Client: The target is the pyridoxal phosphate homeostasis protein from a Candidatus Diapherotrites archaeon.

Target sequence: MSSNLQNITAQIDASCSKVGRTPNVSILAATKGRSIEQIKEAASLGITLFGENYLQEAEKKITAFPNMEWHFIGHLQSNKAKKAVELFNCIQSVDSAKLASKISDAAEKPFPIFLEVNIGSEESKFGVLPENIPSFYNEVKDLPNLAIRGLMCMAPFIDKEQTRSYFQNMKQLAQQLSLKELSMGMSNDYPIAIEEGATIVRLGTVLFGAR

Starting minibinder: MTEEEFKRLARRLIRKGYGSSAADAVSDLMLEELSRRLTDEELREFASGTEEGEKGFYHALLSFYWDEGAEYAR

Modelled complex:
């Protein structure tokens, strides 16, 4: 794991240098299907930000590492919002006013969220369509106990050569709303995502190795 | 569900959400590796025919593809 993290850090620096940005990029370790021992190793190497996709699997991991920052990065059903607010420090997958309202009701102080964008405009997918993001933001920005940090996406299931334009659109949407953070880029596309302004990259396999 | 049943389901859903060219381009190896990461509950949800279940499939597909599956596609 140490050599993988060295390579990732070097790639982050290279991608930032290529476009003249400061290396203000956080590594989120994606722990789905990873063991407590793998998480402990990542923590020992200085990783402090972790992400999980499923509440049941996450609860054991969060309990074992209560001093780490945990983000929920999977699809969250609205009836699970209270449990997610209890366990996590941030929810990155907010894609409906109903879910945002349930988080607002469950939180006792401003709870950090990202708005998930369906950046490929694929009607059967999770996330808010790009053209609806401004109205969605305005619908939820004034709910009590929410802190909207930025936007999140996964690139569409298409050729790697098209990912840049999707990440460019994410950057433009965030700028339009004066949002500073972009959670985008995974093991196979994080260098391009960083070139286009990613502030959080969500890394599983490139950090932990194959599952 | 058998691995062959999953591959047929996955190609049907990929065709529905991304079109026939995408479904035909996906390798059997990629789908076999995806199936190994899924729980029985996920498989039931994806096969359910409900909008929520099918959206769950696409979320799992994208997460797998951009984390590891792209290397199996080529």
């Amino acid at each position: 794991m140490s050599s993988n993290l060295q390579n990732i850090t070097a790639q982050i620096d290279a991608s930032c240098s290529k476009v003249g940005r400061t290396p203000n990029v956080s590594i989120l370790a994606a722990t789905k299907g990873r063991s407590i021992e793998q998480i402990k190793e990542a923590a020992s190497l200085g990783i402090t930000l972790f992400g999980e996709n499923y509440l049941q699997e996450a609860e054991k991991k969060i309990t074992a590492f209560p001093n780490m920052e945990w983000h929920f990065i999977g699809h969250l059903q609205s009836n699970k919002a209270k449990k997610a607010v209890e366990l996590f420090n941030c929810i990155q997958s907010v894609d409906s006013a109903k879910l945002a309202s349930k988080i607002s009701d469950a939180a006792e102080k401003p709870f950090p969220i990202f708005l998930e964008v369906n950046i490929g405009s694929e009607e059967s997918k999770f996330g808010v369509l790009p053209e609806n993001i401004p109205s969605f933001y305005n619908e939820v920005k004034d709910l009590p106990n929410l802190a909207i940090r930025g936007l999140m996406c996964m690139a569409p299931f298409i050729d790697k050569e098209q990912t840049r334009s999707y990440f460019q659109n994410m950057k433009q949407l965030a700028q339009q709303l004066s949002l500073k953070e972009l959670s985008m880029g995974m093991s196979n596309d994080y260098p391009i995502a960083i070139e286009e302004g990613a502030t959080i990259v969500r890394l599983g396999t490139v950090l932990f190795g194959a599952r | 569900m058998t691995e062959e049943e999953f591959k047929r389901l996955a190609r049907r859903l990929i065709r529905k959400g991304y079109g026939s060219s995408a479904a035909d381009a996906v390798s059997d190896l990629m789908l076999e590796e995806l199936s190994r990461r899924l729980t029985d509950e996920e498989l039931r949800e994806f096969a359910s025919g409900t909008e929520e279940g099918e959206k769950g499939f696409y979320h799992a597909l994208l997460s797998f593809y951009w984390d590891e599956g792209a290397e199996y596609a080529r």

Consultant: Every structure and binding effect discussed here is predicted, not measured.

Client: The first trial puts A25E into the binder's second helix. What happens?

Consultant: Predicted affinity rises, and this becomes the baseline. Neither Ala25 nor Glu25 has a lasting contact with the target, so the effect is probably indirect. Elsewhere, binder Glu45 gains a salt bridge to target Lys80, while binder Lys55 and Tyr58 trade their contacts with target Ser124 for His75 and Phe126, respectively.

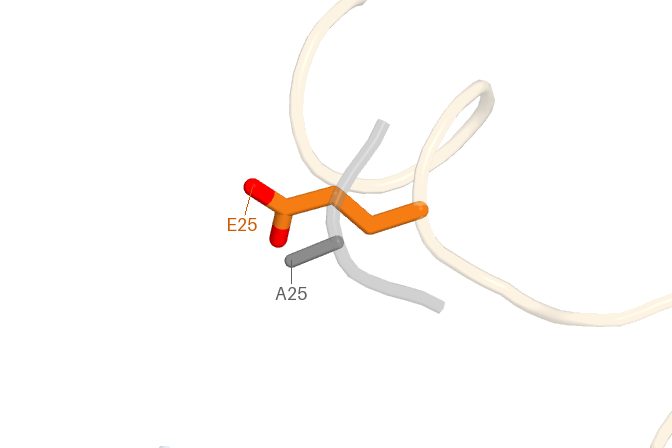
A25E has no target residue near enough to draw; close-ups show the old side chain in gray, the new in orange and target residues in blue. The close-ups each come from a single predicted structure, whose polar contacts are dashed; a bond that most other predictions lack is treated as absent in the text.

Client: What does E45R do in the fourth helix?

Consultant: It comes out far behind in the prediction. Glu45 pairs with target Lys80, whereas Arg45 makes a hydrogen bond to target Gln77 instead. That bond apparently cannot make up for replacing an attractive charge with a repulsive one near the lysine.

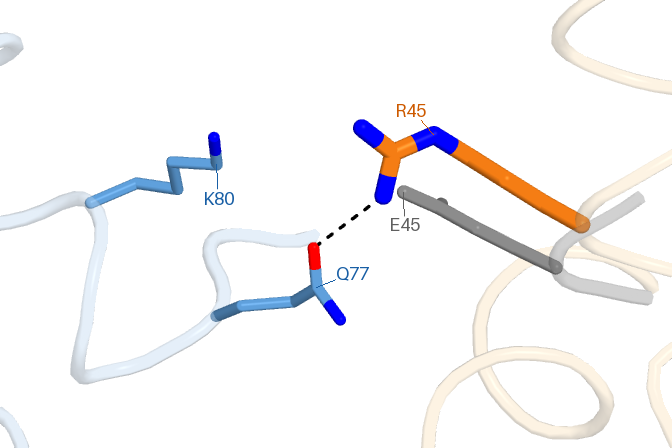
E45R is shown with target Gln77 and Lys80.

Client: And E42S together with E52Q?

Consultant: The pair brings a large predicted loss. Binder Glu42 forms a salt bridge with target Lys32 and a hydrogen bond with Tyr54, but serine only grazes Tyr54. In the fifth helix, binder Glu52 hydrogen-bonds to target His75 and rests against Gln77, while glutamine just brushes His75 and Phe126. Both acids lose their polar partners, so I cannot divide the blame.

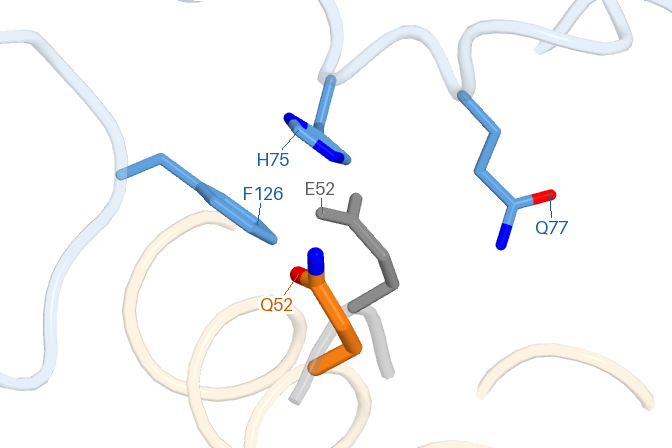
E52Q is shown with target His75, Gln77 and Phe126.

Client: How about G17D, in the first helix, with E42D?

Consultant: That variant is expected to be a weaker binder. Gly17 makes a backbone hydrogen bond to target Lys125, whereas Asp17 brings a negative charge close to target Glu122. Asp42 keeps the charge of Glu42 but loses Lys32 and Tyr54, presumably because it is one carbon shorter. Repulsion, lost reach or both could be responsible.

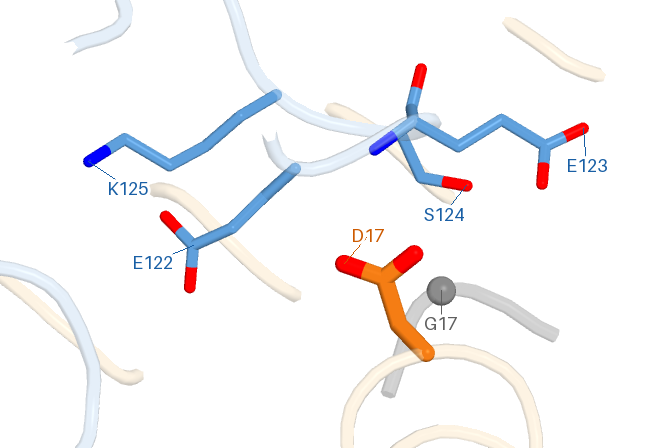
G17D is shown with target Glu122, Glu123, Ser124 and Lys125.

Client: What about E52F alone?

Consultant: Predicted affinity falls sharply, and the binder cannot be placed reliably, so there are no new contacts to read. Phenylalanine is bulky and cannot reproduce the hydrogen bond from Glu52 to target His75. I infer that this spot beside His75 and Gln77 needs a well-fitted polar group.

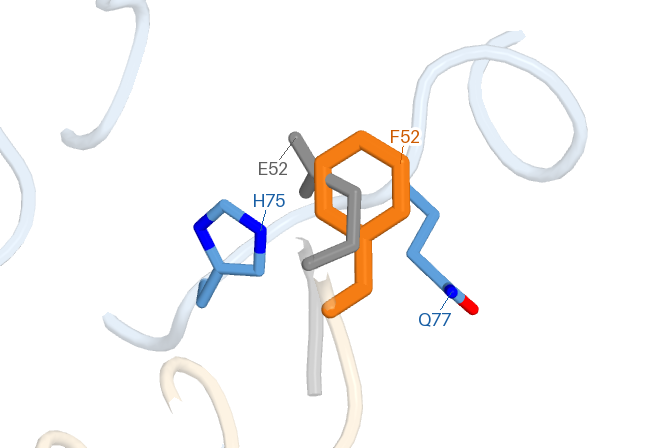
E52F is shown with target His75 and Gln77.

Client: The next trial is A60E, in the fifth helix.

Consultant: The prediction is essentially unchanged, so the baseline keeps alanine. Ala60 only skims target Tyr54, while Glu60 hydrogen-bonds to it and forms a salt bridge with target Lys32. Binder Glu42 already engages both partners, which may explain why a second acid adds little.

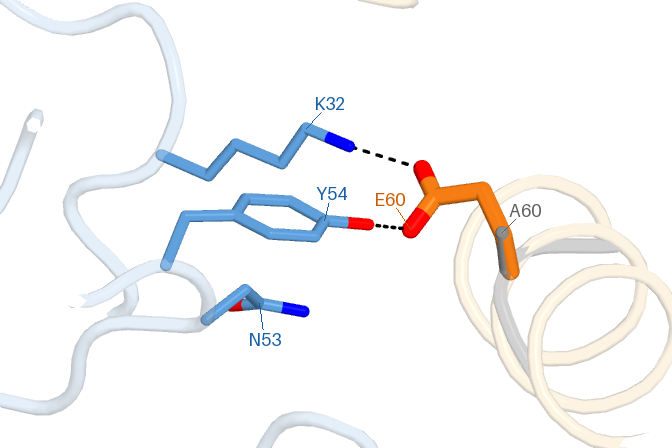
A60E is shown with target Lys32, Asn53 and Tyr54.

Client: And Y65M, further along that helix?

Consultant: It comes out level in the prediction and is not kept. Tyr65 lies against target Phe157 and hydrogen-bonds to the backbone of Ile158. Methionine gives up that bond but still covers Phe157, which binder Leu61 now also touches. Hydrophobic contact seems to matter more here than the hydroxyl does.

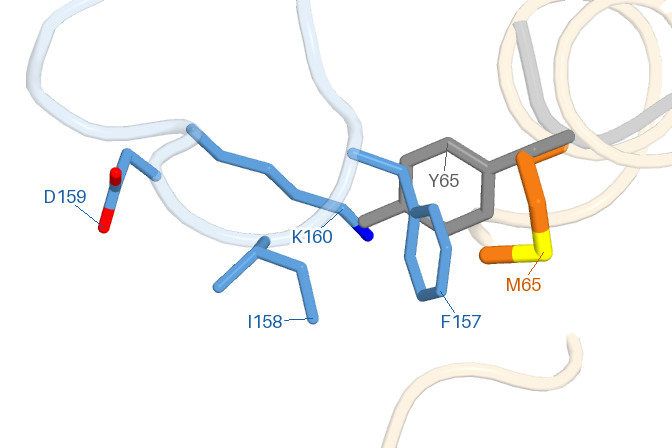
Y65M is shown with target Phe157, Ile158, Asp159 and Lys160.

Client: What comes of E41V with E68H?

Consultant: A large predicted loss. Binder Glu41, in the fourth helix, only brushes target Lys80, and valine makes no lasting contact. Glu68, in the loop after the fifth helix, lightly touches target Asn188, Thr205 and Arg211, while histidine settles against Thr205. Such faint contacts hardly explain the size of the drop. Removing two acids near positive target residues may contribute, as may the loss of binder Glu45's bridge to Lys80.

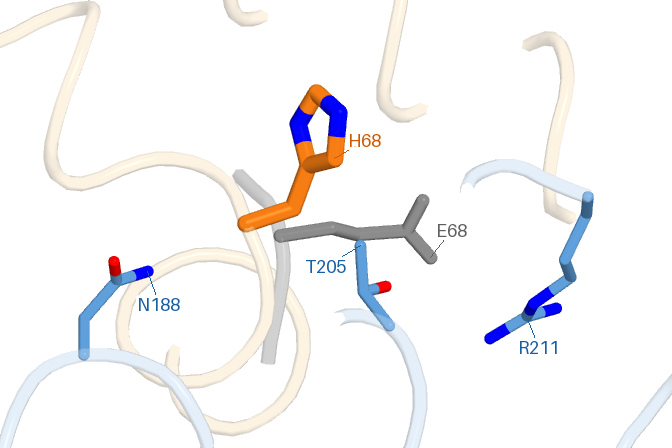
E68H is shown with target Asn188, Thr205 and Arg211.

Client: How does R37V fare alongside S63T?

Consultant: Predicted affinity holds about steady, and neither mutation is carried forward. Binder Arg37, in the third helix, makes a backbone hydrogen bond to target Lys32 and leans against Arg211 despite their like charges. Valine keeps the Arg211 contact and loses both the repulsion and the bond, which may offset each other. In the fifth helix, Thr63 grazes target Asn53, Met154 and Met186 just as serine does.

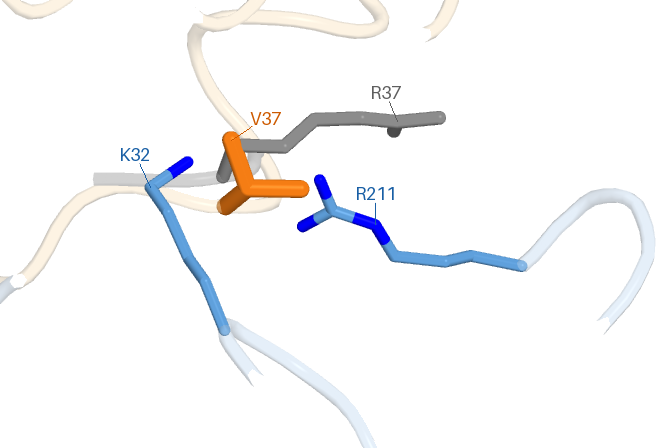
R37V is shown with target Lys32 and Arg211.

Client: What about Y18D with R37E?

Consultant: This variant is expected to be a much weaker binder, and its position on the target is uncertain. Tyr18, in the first helix, nestles against target Glu122, Lys125 and Phe157. Aspartate would remove that ring and put an acid near Glu122, while Glu37 would seem to suit target Arg211. That makes Y18D my suspect, though neither mutation is tested alone.

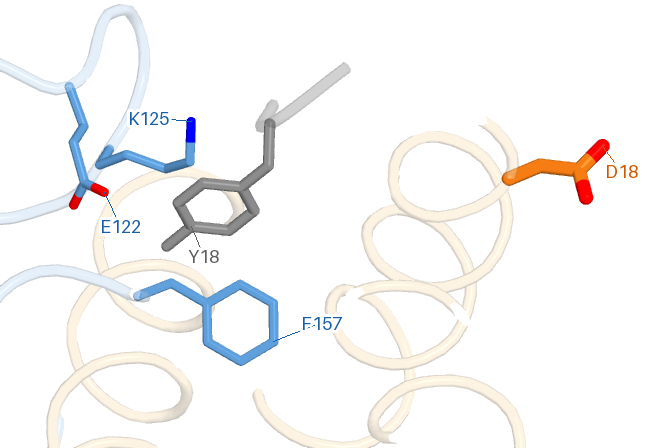
Y18D is shown on the baseline's pose with target Glu122, Lys125 and Phe157.

Client: And E52D with K55R, both keeping their charges?

Consultant: They fall far behind in the prediction, with no dependable placement of the binder. In the baseline, Glu52 bonds to target His75, and Lys55 fits against target His75, Lys125 and Phe126. Aspartate may be too short, or arginine's broad tip may fit poorly. Charge alone appears insufficient for this pair.

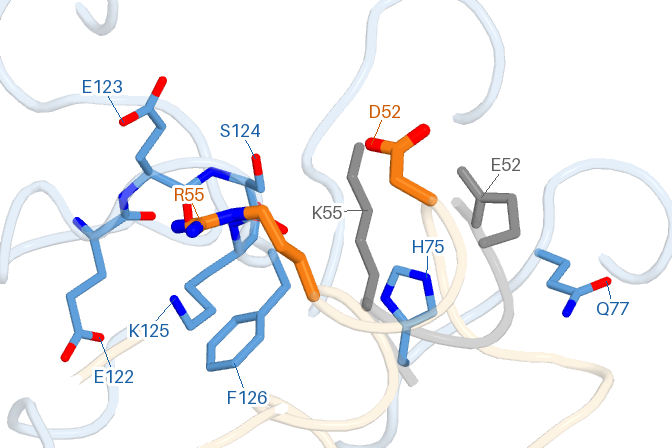
E52D and K55R are shown on the baseline's pose with target His75, Gln77 and the stretch from Glu122 to Phe126.

Client: What does L62A do in the fifth helix?

Consultant: Predicted affinity falls. Leu62 reaches target Phe126, Met154, Pro156 and Phe157, while alanine retains only Met154. The smaller side chain probably leaves this hydrophobic patch underfilled, and new contacts elsewhere, such as binder Val26 with Phe157, do not compensate.

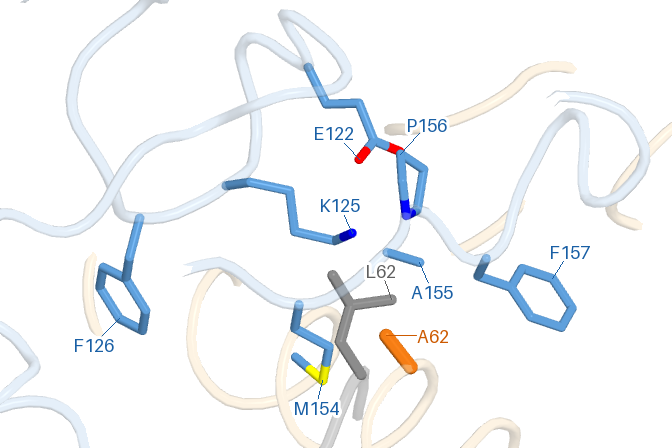
L62A is shown with nearby target residues, including Phe126, Met154, Pro156 and Phe157.

Client: And M30W, in the third helix?

Consultant: There is no clear predicted gain or loss, so methionine stays. Both side chains lie against target Phe157, and the larger ring finds no additional partner. The position seems to tolerate bulk without rewarding it.

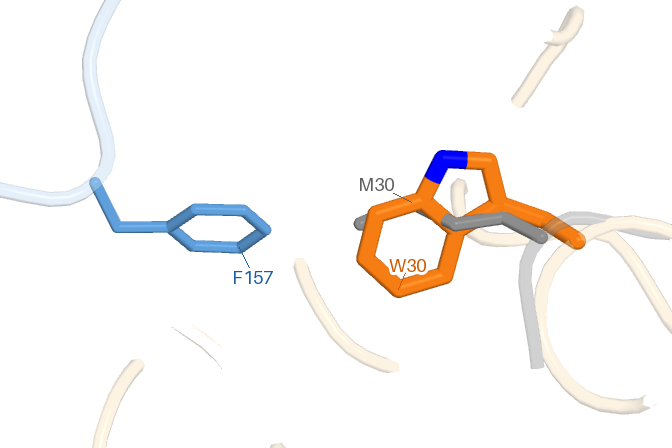
M30W is shown with target Phe157.

Client: How does E68R do on its own?

Consultant: It gives a predicted loss. Glu68 lightly touches target Asn188, Thr205 and Arg211, whereas arginine brushes only Asn188. A positive charge is plausibly unwelcome near Arg211, and an acid's advantage there would also fit the histidine variant. Binder Glu45 loses its bridge to target Lys80 too, so part of the effect may be indirect.

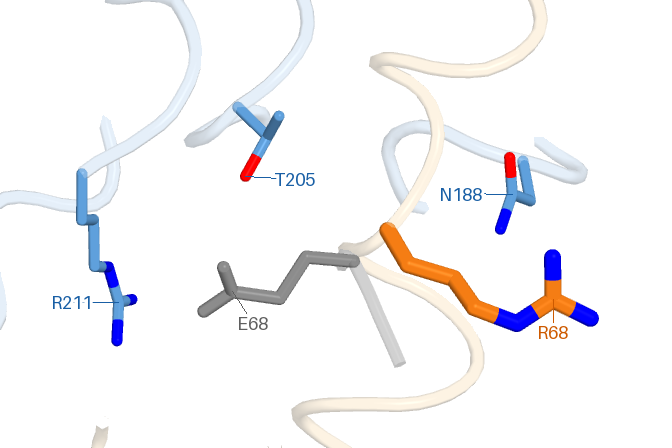
E68R is shown with target Asn188, Thr205 and Arg211.

Client: What about G17A with E71Q?

Consultant: The pair comes out ahead in the prediction and becomes the baseline. Ala17 trades glycine's backbone bond to target Lys125 for contact with Glu123. Alanine also favors helices and lacks the charge that Asp17 brings near Glu122. Position 71, in the binder's tail, has no lasting target contact as either residue. Elsewhere, binder Glu41 and Glu45 engage target Tyr54, and binder Tyr18 exchanges Lys125 for Ile158. Neither mutation can be credited alone.

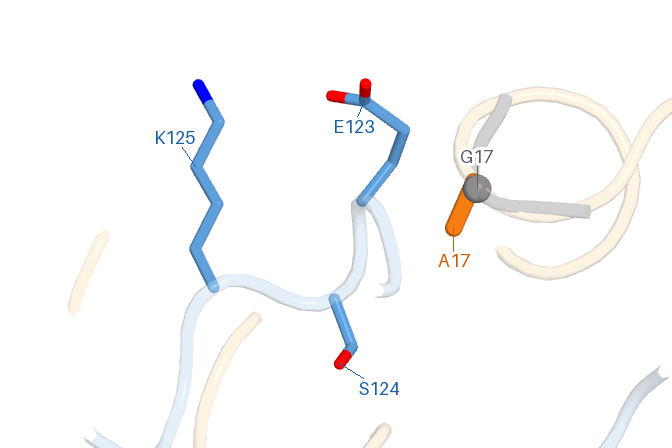
G17A is shown with target Glu123, Ser124 and Lys125.

Client: Which design is best overall?

Consultant: The one carrying G17A, A25E and E71Q. It is expected to be a much stronger binder than the starting design, and its interface is predicted with confidence.

Final sequence: MTEEEFKRLARRLIRKAYGSSAADEVSDLMLEELSRRLTDEELREFASGTEEGEKGFYHALLSFYWDEGAQYAR

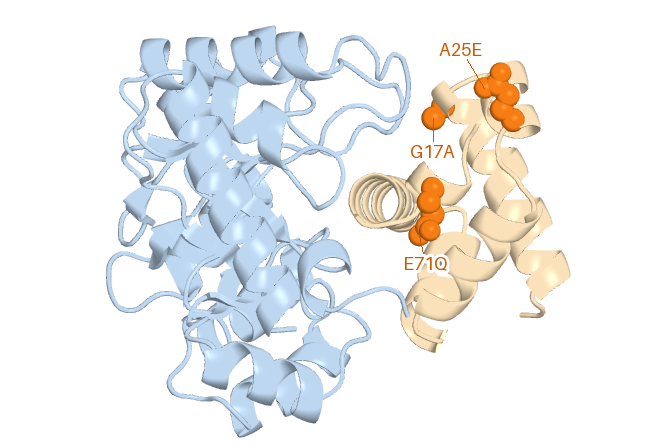
The final complex shows the target in pale blue and the binder in pale orange, with side chains that differ from the start as orange spheres.

Client: So what does this target want from a binder?

Consultant: The predictions favor hydrophobic cover over target Phe126, Met154 and Phe157. Binder Leu62 touches all three and benefits from its bulk, while Tyr18, Val26, Leu61 and Tyr65 surround Phe157. Methionine serves about equally well at position 65.

They also favor well-placed binder acids: Glu42 at target Lys32 and Tyr54, Glu45 at Lys80, Glu52 at His75, and Glu68, which forms a salt bridge with Arg211 in the final model. The Glu45 bridge disappears in several variants that fall behind, even when the mutation lies elsewhere.

Binder Lys55 and His59 sit against target His75 and Phe126, with His59 also bonding to Glu116. Binder Trp66 hydrogen-bonds to the target backbone at Ala155, Pro156 and Asn188, and Asp67 bonds to Ser187, Gly204 and Thr205. His59, Trp66 and Asp67 are never mutated, so their importance is inferred from contacts alone.

Client: And what should a design avoid?

Consultant: The predictions disfavor arginine at binder positions 45 and 68, phenylalanine at 52 and alanine at 62. Paired mutations also argue, less firmly, against acids at 17 and 18 near target Glu122, and against shortening Glu42 or Glu52. Extra bulk at 30 or another acid at 60 brings no clear predicted gain. The favored design keeps its main contacts and makes modest changes around their edges.